The target is a bacterial cupin type-2 domain-containing protein.

Target sequence: MAVEHWNEAEKGPLTEEAMRRMLEERGYIVNRYIYPPGTYFPPHIHDVDKIDGVLAGRFNLEMGGNTVILEVGDTLVIPKGAVHSANVVGNESVISLDAIRYY

Starting minibinder sequence: NEEEEQEIVEELGENIKNIVEDQQEEARRKIRRYEREGTEEAKRKIRILRKALILLRIIYYLANFVETLEQVRSLWSLLQAVMTIILLL

The predicted pose of the binder on its target:
Amino acid sequence: MAVEHWNEAEKGPLTEEAMRRMLEERGYIVNRYIYPPGTYFPPHIHDVDKIDGVLAGRFNLEMGGNTVILEVGDTLVIPKGAVHSANVVGNESVISLDAIRYY
Amino acid sequence: NEEEEQEIVEELGENIKNIVEDQQEEARRKIRRYEREGTEEAKRKIRILRKALILLRIIYYLANFVETLEQVRSLWSLLQAVMTIILLL
């Protein structure tokens, strides 16, 4: 499970537009969501490849027996069929770019 | 301050409406898939998804009238329950 961290030296200042553009260039359809404190997604799968990108807050994600906390500038690939769960950490909302790819 | 809180409430209300629209699309996609299956179990899932669509329309409507963080939190809690149903079907 490999979290990609935003590197401003390589990609410029982190912005919603910059992360969206990066994800769209990789072929993903991107939606922006705000998840309030207490949000929990129980273990589930998707029938498409996904990337979760975080613009604000801390988003805990468990996949394949591993747990990571995604922070500002982090993206994580969630392969099609991978069982995962997620929850908002602490009292700050998560702003997420939810990227999906249909093929 | 009160002005900042109102901006947050408006943003969260718009967020709820955006999520509702995407969830409606996902629910309709799943309904189309289950219609092709035609089994009694698929028909049961379609009935649940259609009820979820009704609740999503109500949530969308109510999102236009949220005025406080408490109201937003309550509406989010309902939306999250509906999202979980759609997610697991």
């Amino acid at each position: 499970m490999a979290v990609e961290h935003w590197n401003e030296a390589e990609k410029g200042p982190l912005t919603e537009e910059a992360m969206r553009r990066m994800l769209e260039e990789r072929g993903y359809i991107v939606n922006r969501y705000i998840y309030p404190p207490g949000t929990y997604f129980p273990p589930h799968i998707h029938d498409v490849d996904k990337i979760d990108g975080v613009l604000a807050g801390r988003f805990n994600l468990e996949m394949g027996g591993n747990t990571v906390i995604l922070e500002v500038g982090d993206t994580l690939v969630i392969p099609k069929g991978a069982v995962h769960s997620a929850n908002v950490v602490g009292n700050e909302s998560v702003i997420s770019l939810d990227a999906i790819r249909y093929y | 301050n009160e002005e900042e809180e109102q901006e947050i409430v408006e943003e969260l209300g718009e967020n709820i409406k955006n999520i509702v629209e995407d969830q409606q699309e996902e629910a309709r996609r799943k309904i189309r898939r289950y219609e092709r299956e035609g089994t009694e179990e698929a028909k049961r899932k379609i009935r649940i998804l259609r009820k979820a669509l009704i609740l999503l329309r109500i949530i969308y409507y109510l999102a236009n009238f949220v005025e406080t963080l408490e109201q937003v939190r309550s509406l989010w809690s309902l939306l999250q329950a509906v999202m979980t149903i759609i997610l697991l079907l």

Every structure and every effect on binding described here comes from computation rather than measurement.

Problem: How is the thermodynamic favourability of binding affected by editing the binder's Asn15 to Ser and Ile19 to Gln?

Solution: It is predicted to fall sharply. In the parent sequence, Asn15 hydrogen-bonds to the backbone of target Ile34, and Ile19 rests against target Tyr33. The mutant cannot be reliably placed on the target, and neither of these helix 1 edits can be blamed individually.

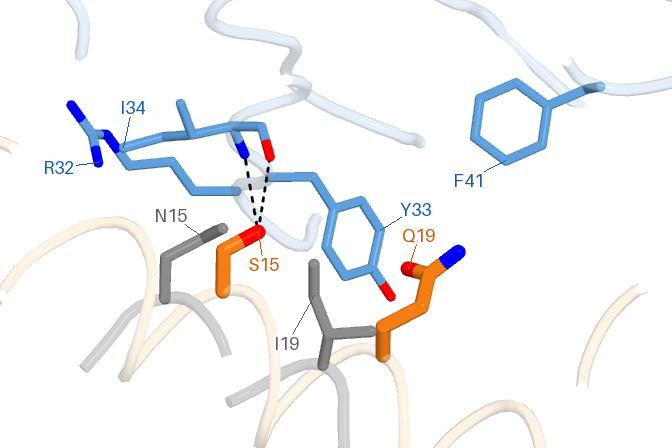
Asn15 to Ser and Ile19 to Gln near target Tyr33 and Ile34, with old side chains gray, new ones orange and target residues blue. The close-ups each come from a single predicted structure, whose polar contacts are dashed; the discussion ignores those that don't recur across predictions.

Problem: Does the Asp22 to Gly mutant bind the target more tightly than the parent sequence?

Solution: Yes, it is predicted to bind much more tightly. Asp22, in helix 1, lies against target Tyr33 and hydrogen-bonds to it. Glycine hardly reaches that ring, and binder Asn18 now settles against it, while Trp76 and Gln80 give up some contacts. Removing a carboxylate may avoid the cost of partly burying a charge. This mutant becomes the parent sequence.

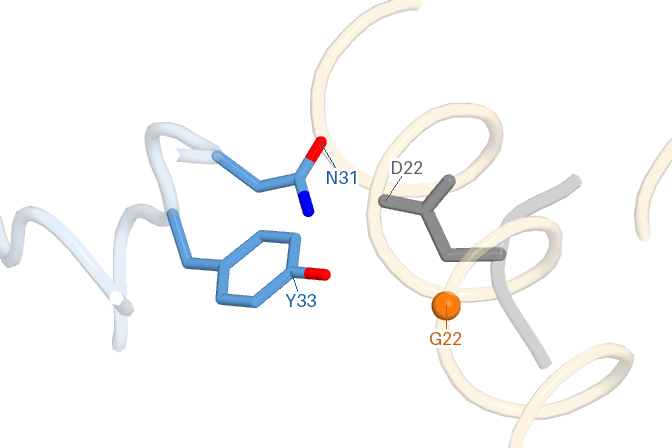
Asp22 to Gly beside target Asn31 and Tyr33.

Problem: Do Asn15 to Ser and Thr84 to Asn leave the binder's affinity intact?

Solution: No, predicted affinity drops steeply. Ser15 keeps the backbone hydrogen bond to target Ile34, and Asn84, in helix 3, meets target Pro42 more fully than threonine does. Binder Trp76 and Gln80 regain contacts, but Leu87 loses target Phe41, which may outweigh those gains.

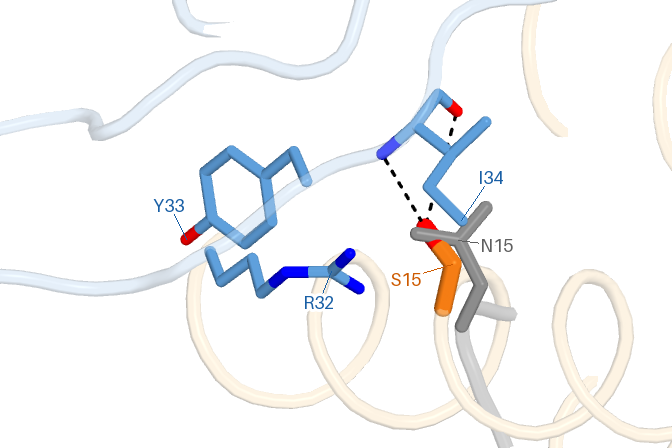
Asn15 to Ser beside target Arg32, Tyr33 and Ile34.

Problem: Does Asn15 to Ser alone improve binding, or is it a liability?

Solution: It is a serious predicted liability. Serine still touches target Ile34 and bonds to its backbone, but binder Glu11 loses its salt bridge to target Arg32, and Leu88 leaves target Pro42. Making the same bond with a shorter side chain may shift the whole binder.

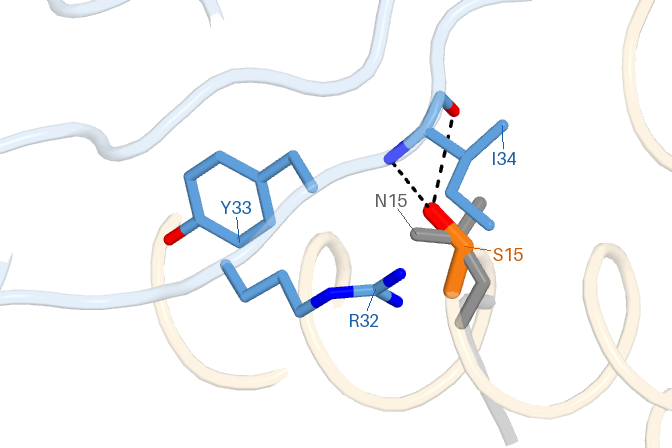
Asn15 to Ser with target Arg32, Tyr33 and Ile34.

Problem: What happens to binding if we go with Leu87 to Ser?

Solution: Modelled binding gets much weaker. From helix 3, Leu87 lies against target Phe41 and His44, whereas serine reaches only His44. Binder Leu88 also loses target Pro42. A hydrogen bond gained between Gln80 and the backbone of target Tyr40 apparently cannot replace this hydrophobic packing.

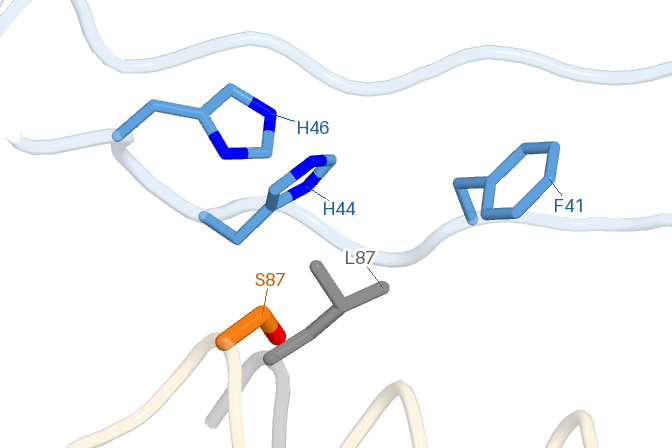
Leu87 to Ser near target Phe41, His44 and His46.

Problem: Is Ser77 to Arg something I'd regret ordering, binding-wise?

Solution: Not really; predicted binding is about the same. Neither residue makes a lasting target contact from this helix 3 position, which probably explains why the added bulk and charge matter little. The parent sequence keeps Ser77.

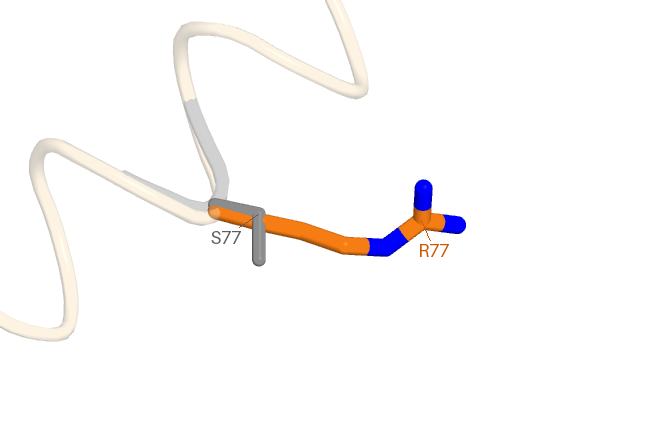
Ser77 to Arg, with no target residue near enough to draw.

Problem: How do Arg29 to Leu and Leu87 to Asn affect the favourability of binding?

Solution: Computed favourability goes far down. Arg29, in helix 1, forms a salt bridge with target Asp47, touches Val48 and hydrogen-bonds to Tyr102; leucine only leans on Tyr102. Asn87 keeps target His44 but loses Phe41. That echoes Ser87, although this pair cannot show which edit is responsible.

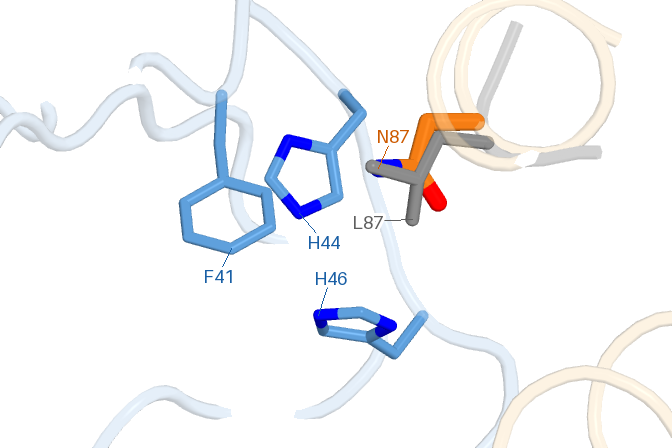
Leu87 to Asn near target Phe41, His44 and His46.

Problem: Does the mutant with Asn15 to Val and Leu88 to Tyr bind more tightly than the parent sequence?

Solution: No; predicted binding is far weaker, and no dependable bound arrangement emerges. Valine's side chain cannot hydrogen-bond to target Ile34, and tyrosine adds bulk where Leu88, in helix 3, meets target Pro42. Either could contribute.

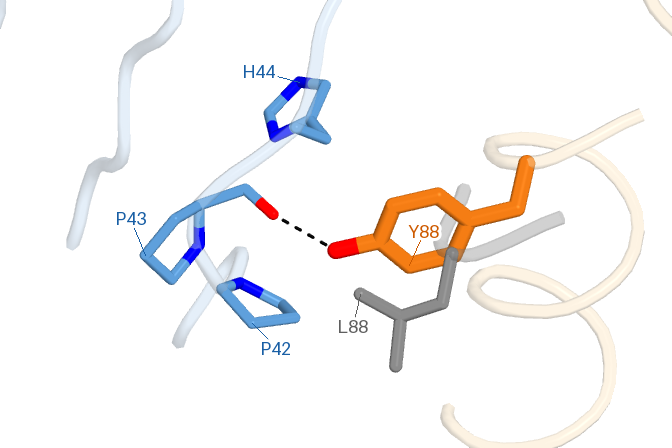
Leu88 to Tyr near target Pro42, Pro43 and His44.

Problem: Does affinity stay intact with Leu87 to Val and Leu88 to Gln?

Solution: No, it is predicted to drop. Val87 retains target His44 but not Phe41. Gln88 stays against target Pro42 and adds a hydrogen bond to the Pro43 backbone. Valine is hydrophobic but shorter than leucine, suggesting that reach matters at position 87.

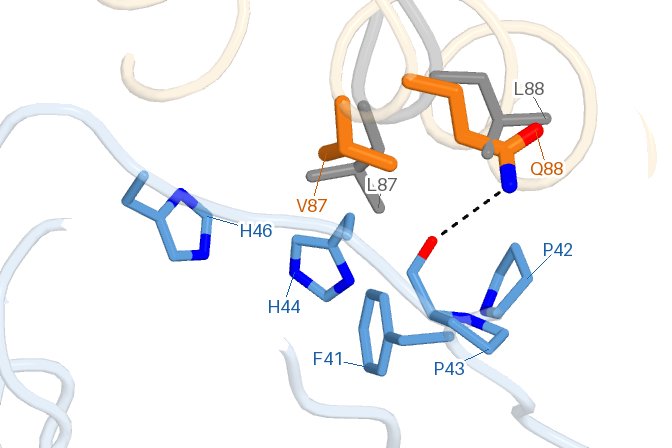
Leu87 to Val and Leu88 to Gln along target Phe41 through His44.

Problem: Does pairing Glu26 to Ser with Leu87 to Tyr improve binding, or is it a liability?

Solution: It is a major liability in the prediction, which yields no trustworthy complex. Serine may be too short to keep the hydrogen bond from Glu26, in helix 1, to target His46. Tyrosine may be too large for leucine's place against target Phe41 and His44.

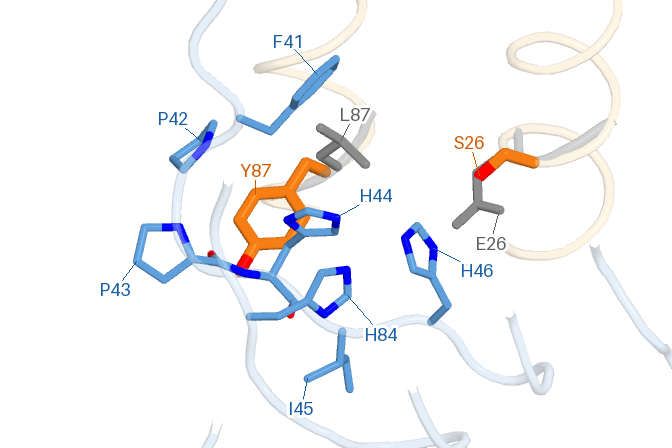
Glu26 to Ser and Leu87 to Tyr, overlaid on the parent's pose, near target Phe41, His44 and His46.

Problem: What happens to binding with Asn18 to Thr and Leu88 to Gln?

Solution: It is expected to weaken. Thr18, in helix 1, preserves the contact with target Tyr33, while Gln88 again touches target Pro42 and bonds to the Pro43 backbone. These contacts do not explain the decline.

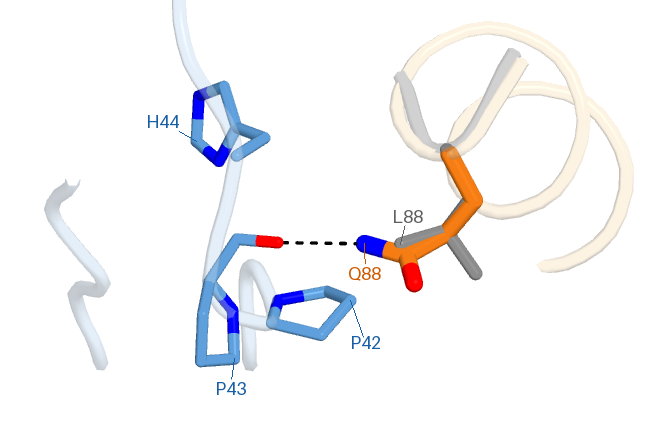
Leu88 to Gln near target Pro42, Pro43 and His44.

Problem: Would I regret ordering Arg33 to Gln together with Leu88 to Tyr?

Solution: Probably; modelled binding gets much worse. Binder Arg33, in helix 1, only grazes target Asp47, whereas glutamine hydrogen-bonds to it. Tyr88 still meets target Pro42, but neighbouring Leu87 loses target Phe41, perhaps because the larger ring displaces the end of helix 3.

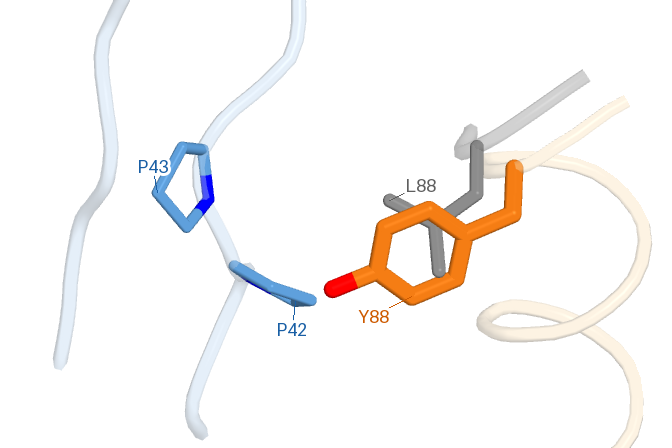
Leu88 to Tyr beside target Pro42 and Pro43.

Problem: How is the thermodynamic favourability of binding affected by Asn15 to Leu?

Solution: It is predicted to plunge, leaving no convincing placement for the binder. Leucine is close to asparagine in size but lacks the amide that bonds to the backbone of target Ile34. Together with the serine result, this suggests that position 15 needs both polarity and length.

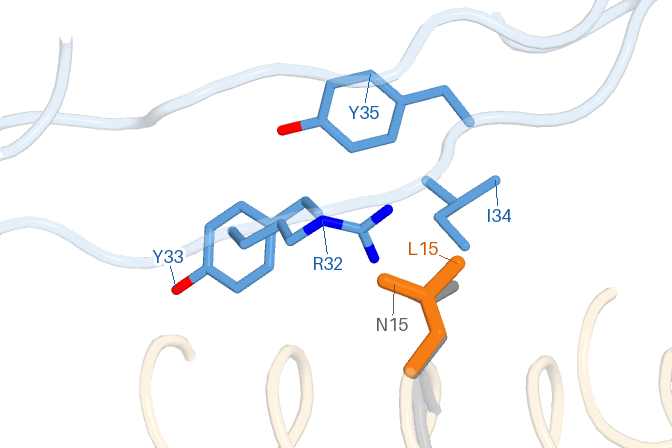
Asn15 to Leu, overlaid on the parent's pose, near target Arg32 through Tyr35.

Problem: Do Leu87 to Tyr and Leu88 to Ile give tighter binding than the parent sequence?

Solution: No; computed binding is much weaker. The two leucines cover target Phe41, Pro42 and His44, but the mutant's position is too uncertain to assign contacts. Both Tyr87 mutants behave this way, hinting at crowding, though neither isolates that edit.

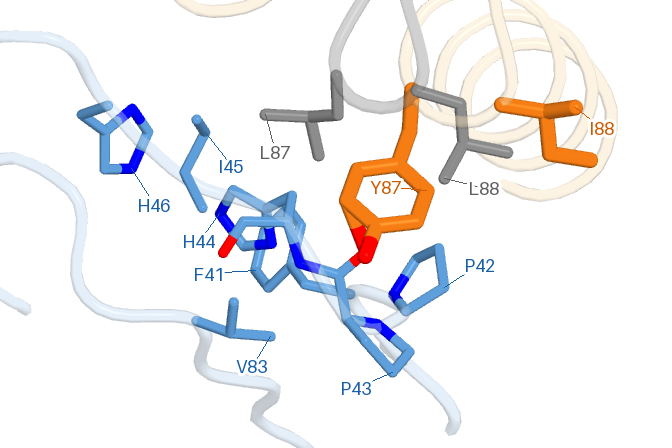
Leu87 to Tyr and Leu88 to Ile near target Phe41, Pro42 and His44.

Problem: Does Asn18 to Arg leave the binder's affinity intact?

Solution: Yes, predicted affinity is essentially intact. Arginine keeps the contact with target Tyr33 and adds a hydrogen bond to the backbone of target Arg32, but it also brings two positive charges close together. The effects may cancel, and the edit is not carried forward.

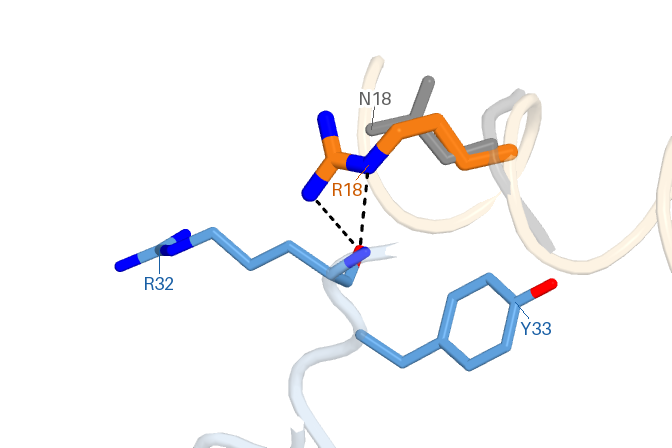
Asn18 to Arg beside target Arg32 and Tyr33.

Problem: Do Trp76 to Val and Gln80 to Thr improve binding, or are they a liability?

Solution: They are a large predicted liability, with no reliable complex. In helix 3, Trp76 covers target Pro36 and Thr39, while Gln80 only brushes the same loop. Valine may offer too little surface, and both replacements are beta-branched, which tends to destabilise helices.

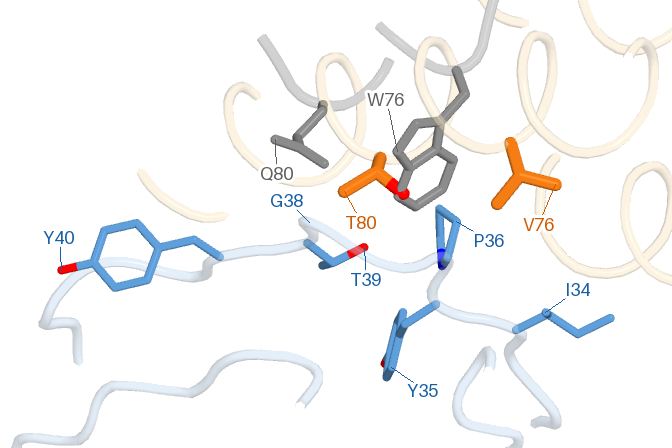
Trp76 to Val and Gln80 to Thr near target Pro36, Thr39 and Tyr40.

Problem: What happens to binding if we go with Leu12 to Met and Trp76 to Tyr?

Solution: It is predicted to improve. Met12, in helix 1, keeps leucine's contact with target Ile34 and extends to Pro36. Tyr76 stays against Pro36 and hydrogen-bonds to target Thr39, where tryptophan simply packs. Either edit may supply the gain, which comes despite binder Glu11 losing its salt bridge to target Arg32. Both edits enter the parent sequence.

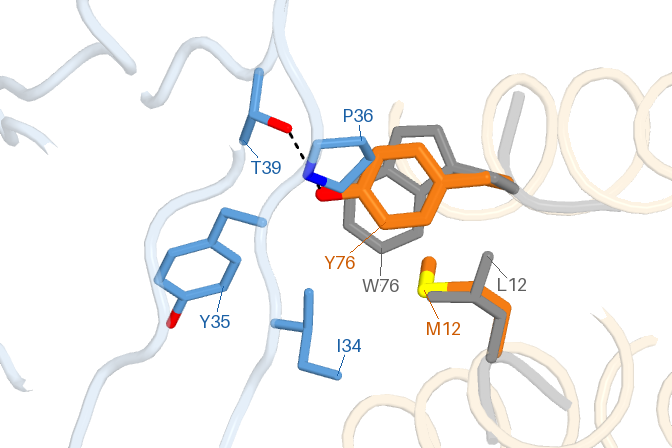
Leu12 to Met and Trp76 to Tyr around target Ile34, Pro36 and Thr39.

Problem: Is Arg29 to Leu by itself something I'd regret ordering?

Solution: Not really; modelled binding is roughly unchanged. Leucine gives up the contacts with target Asp47 and Val48 and scarcely reaches Tyr102. Arginine's polar bonds may only just repay the cost of shedding water. This points to Asn87 as the likelier problem in the earlier pair, although the parent sequence has since changed. Arg29 stays.

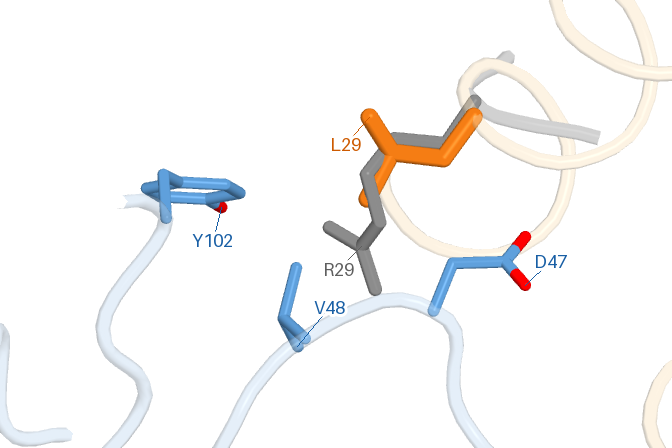
Arg29 to Leu near target Asp47, Val48 and Tyr102.

Problem: How does Glu11 to Arg affect the favourability of binding?

Solution: It is predicted to go down. Both side chains lie against target Ile34 from helix 1, so the contacts alone give no explanation. A positive charge in the vicinity of target Arg32 may be unfavourable. The parent sequence keeps Glu11.

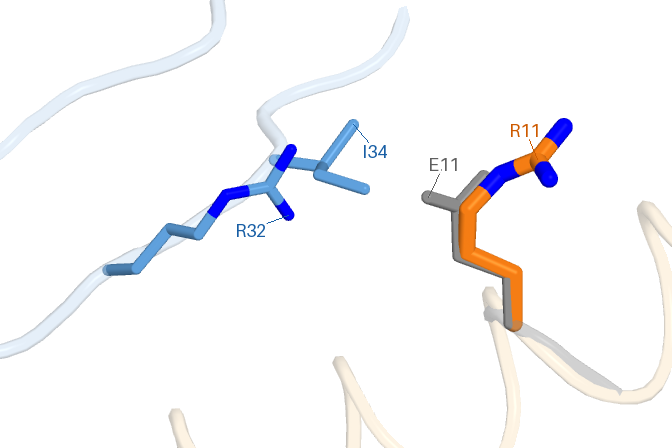
Glu11 to Arg near target Arg32 and Ile34.

The best design overall carries Leu12 to Met, Asp22 to Gly and Trp76 to Tyr, and is predicted to bind far better than the start: NEEEEQEIVEEMGENIKNIVEGQQEEARRKIRRYEREGTEEAKRKIRILRKALILLRIIYYLANFVETLEQVRSLYSLLQAVMTIILLL

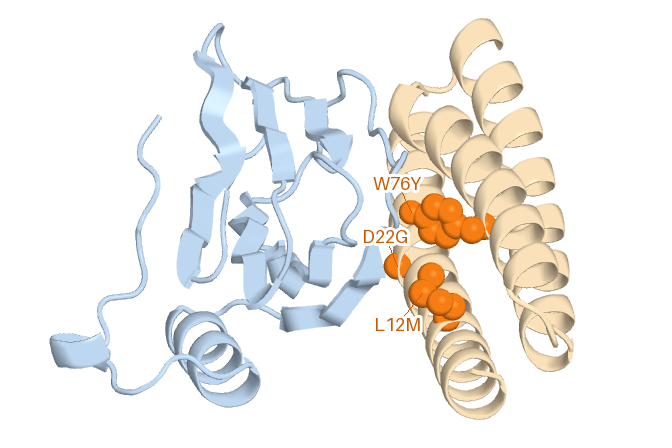
The final complex, with the target pale blue, the binder pale orange and side chains that differ from the start as orange spheres.

Against this target, the predictions favor a binder that covers the strand at Tyr33 and Ile34 and the loop from Pro36 to His44. In binder helix 1, they favor Asn15 for its hydrogen bond to the target backbone, hydrophobic side chains at 12 and 19, and glycine over aspartate at 22, beside target Tyr33. In helix 3, they favor an aromatic ring at 76 against target Pro36, best as Tyr76 paired with Met12, along with Leu87 spanning target Phe41 and His44 and Leu88 on target Pro42. The preferences at 12, 19, 76 and 88 rest only on paired edits.

Binder positions 18 and 77 tolerate arginine, and 29 tolerates leucine. The predictions disfavor a shorter or nonpolar residue at 15, arginine at 11, and every tested mutant that replaces Leu87 or parts it from target Phe41. An added hydrogen bond is no guarantee of better predicted binding, especially when hydrophobic packing is lost alongside it.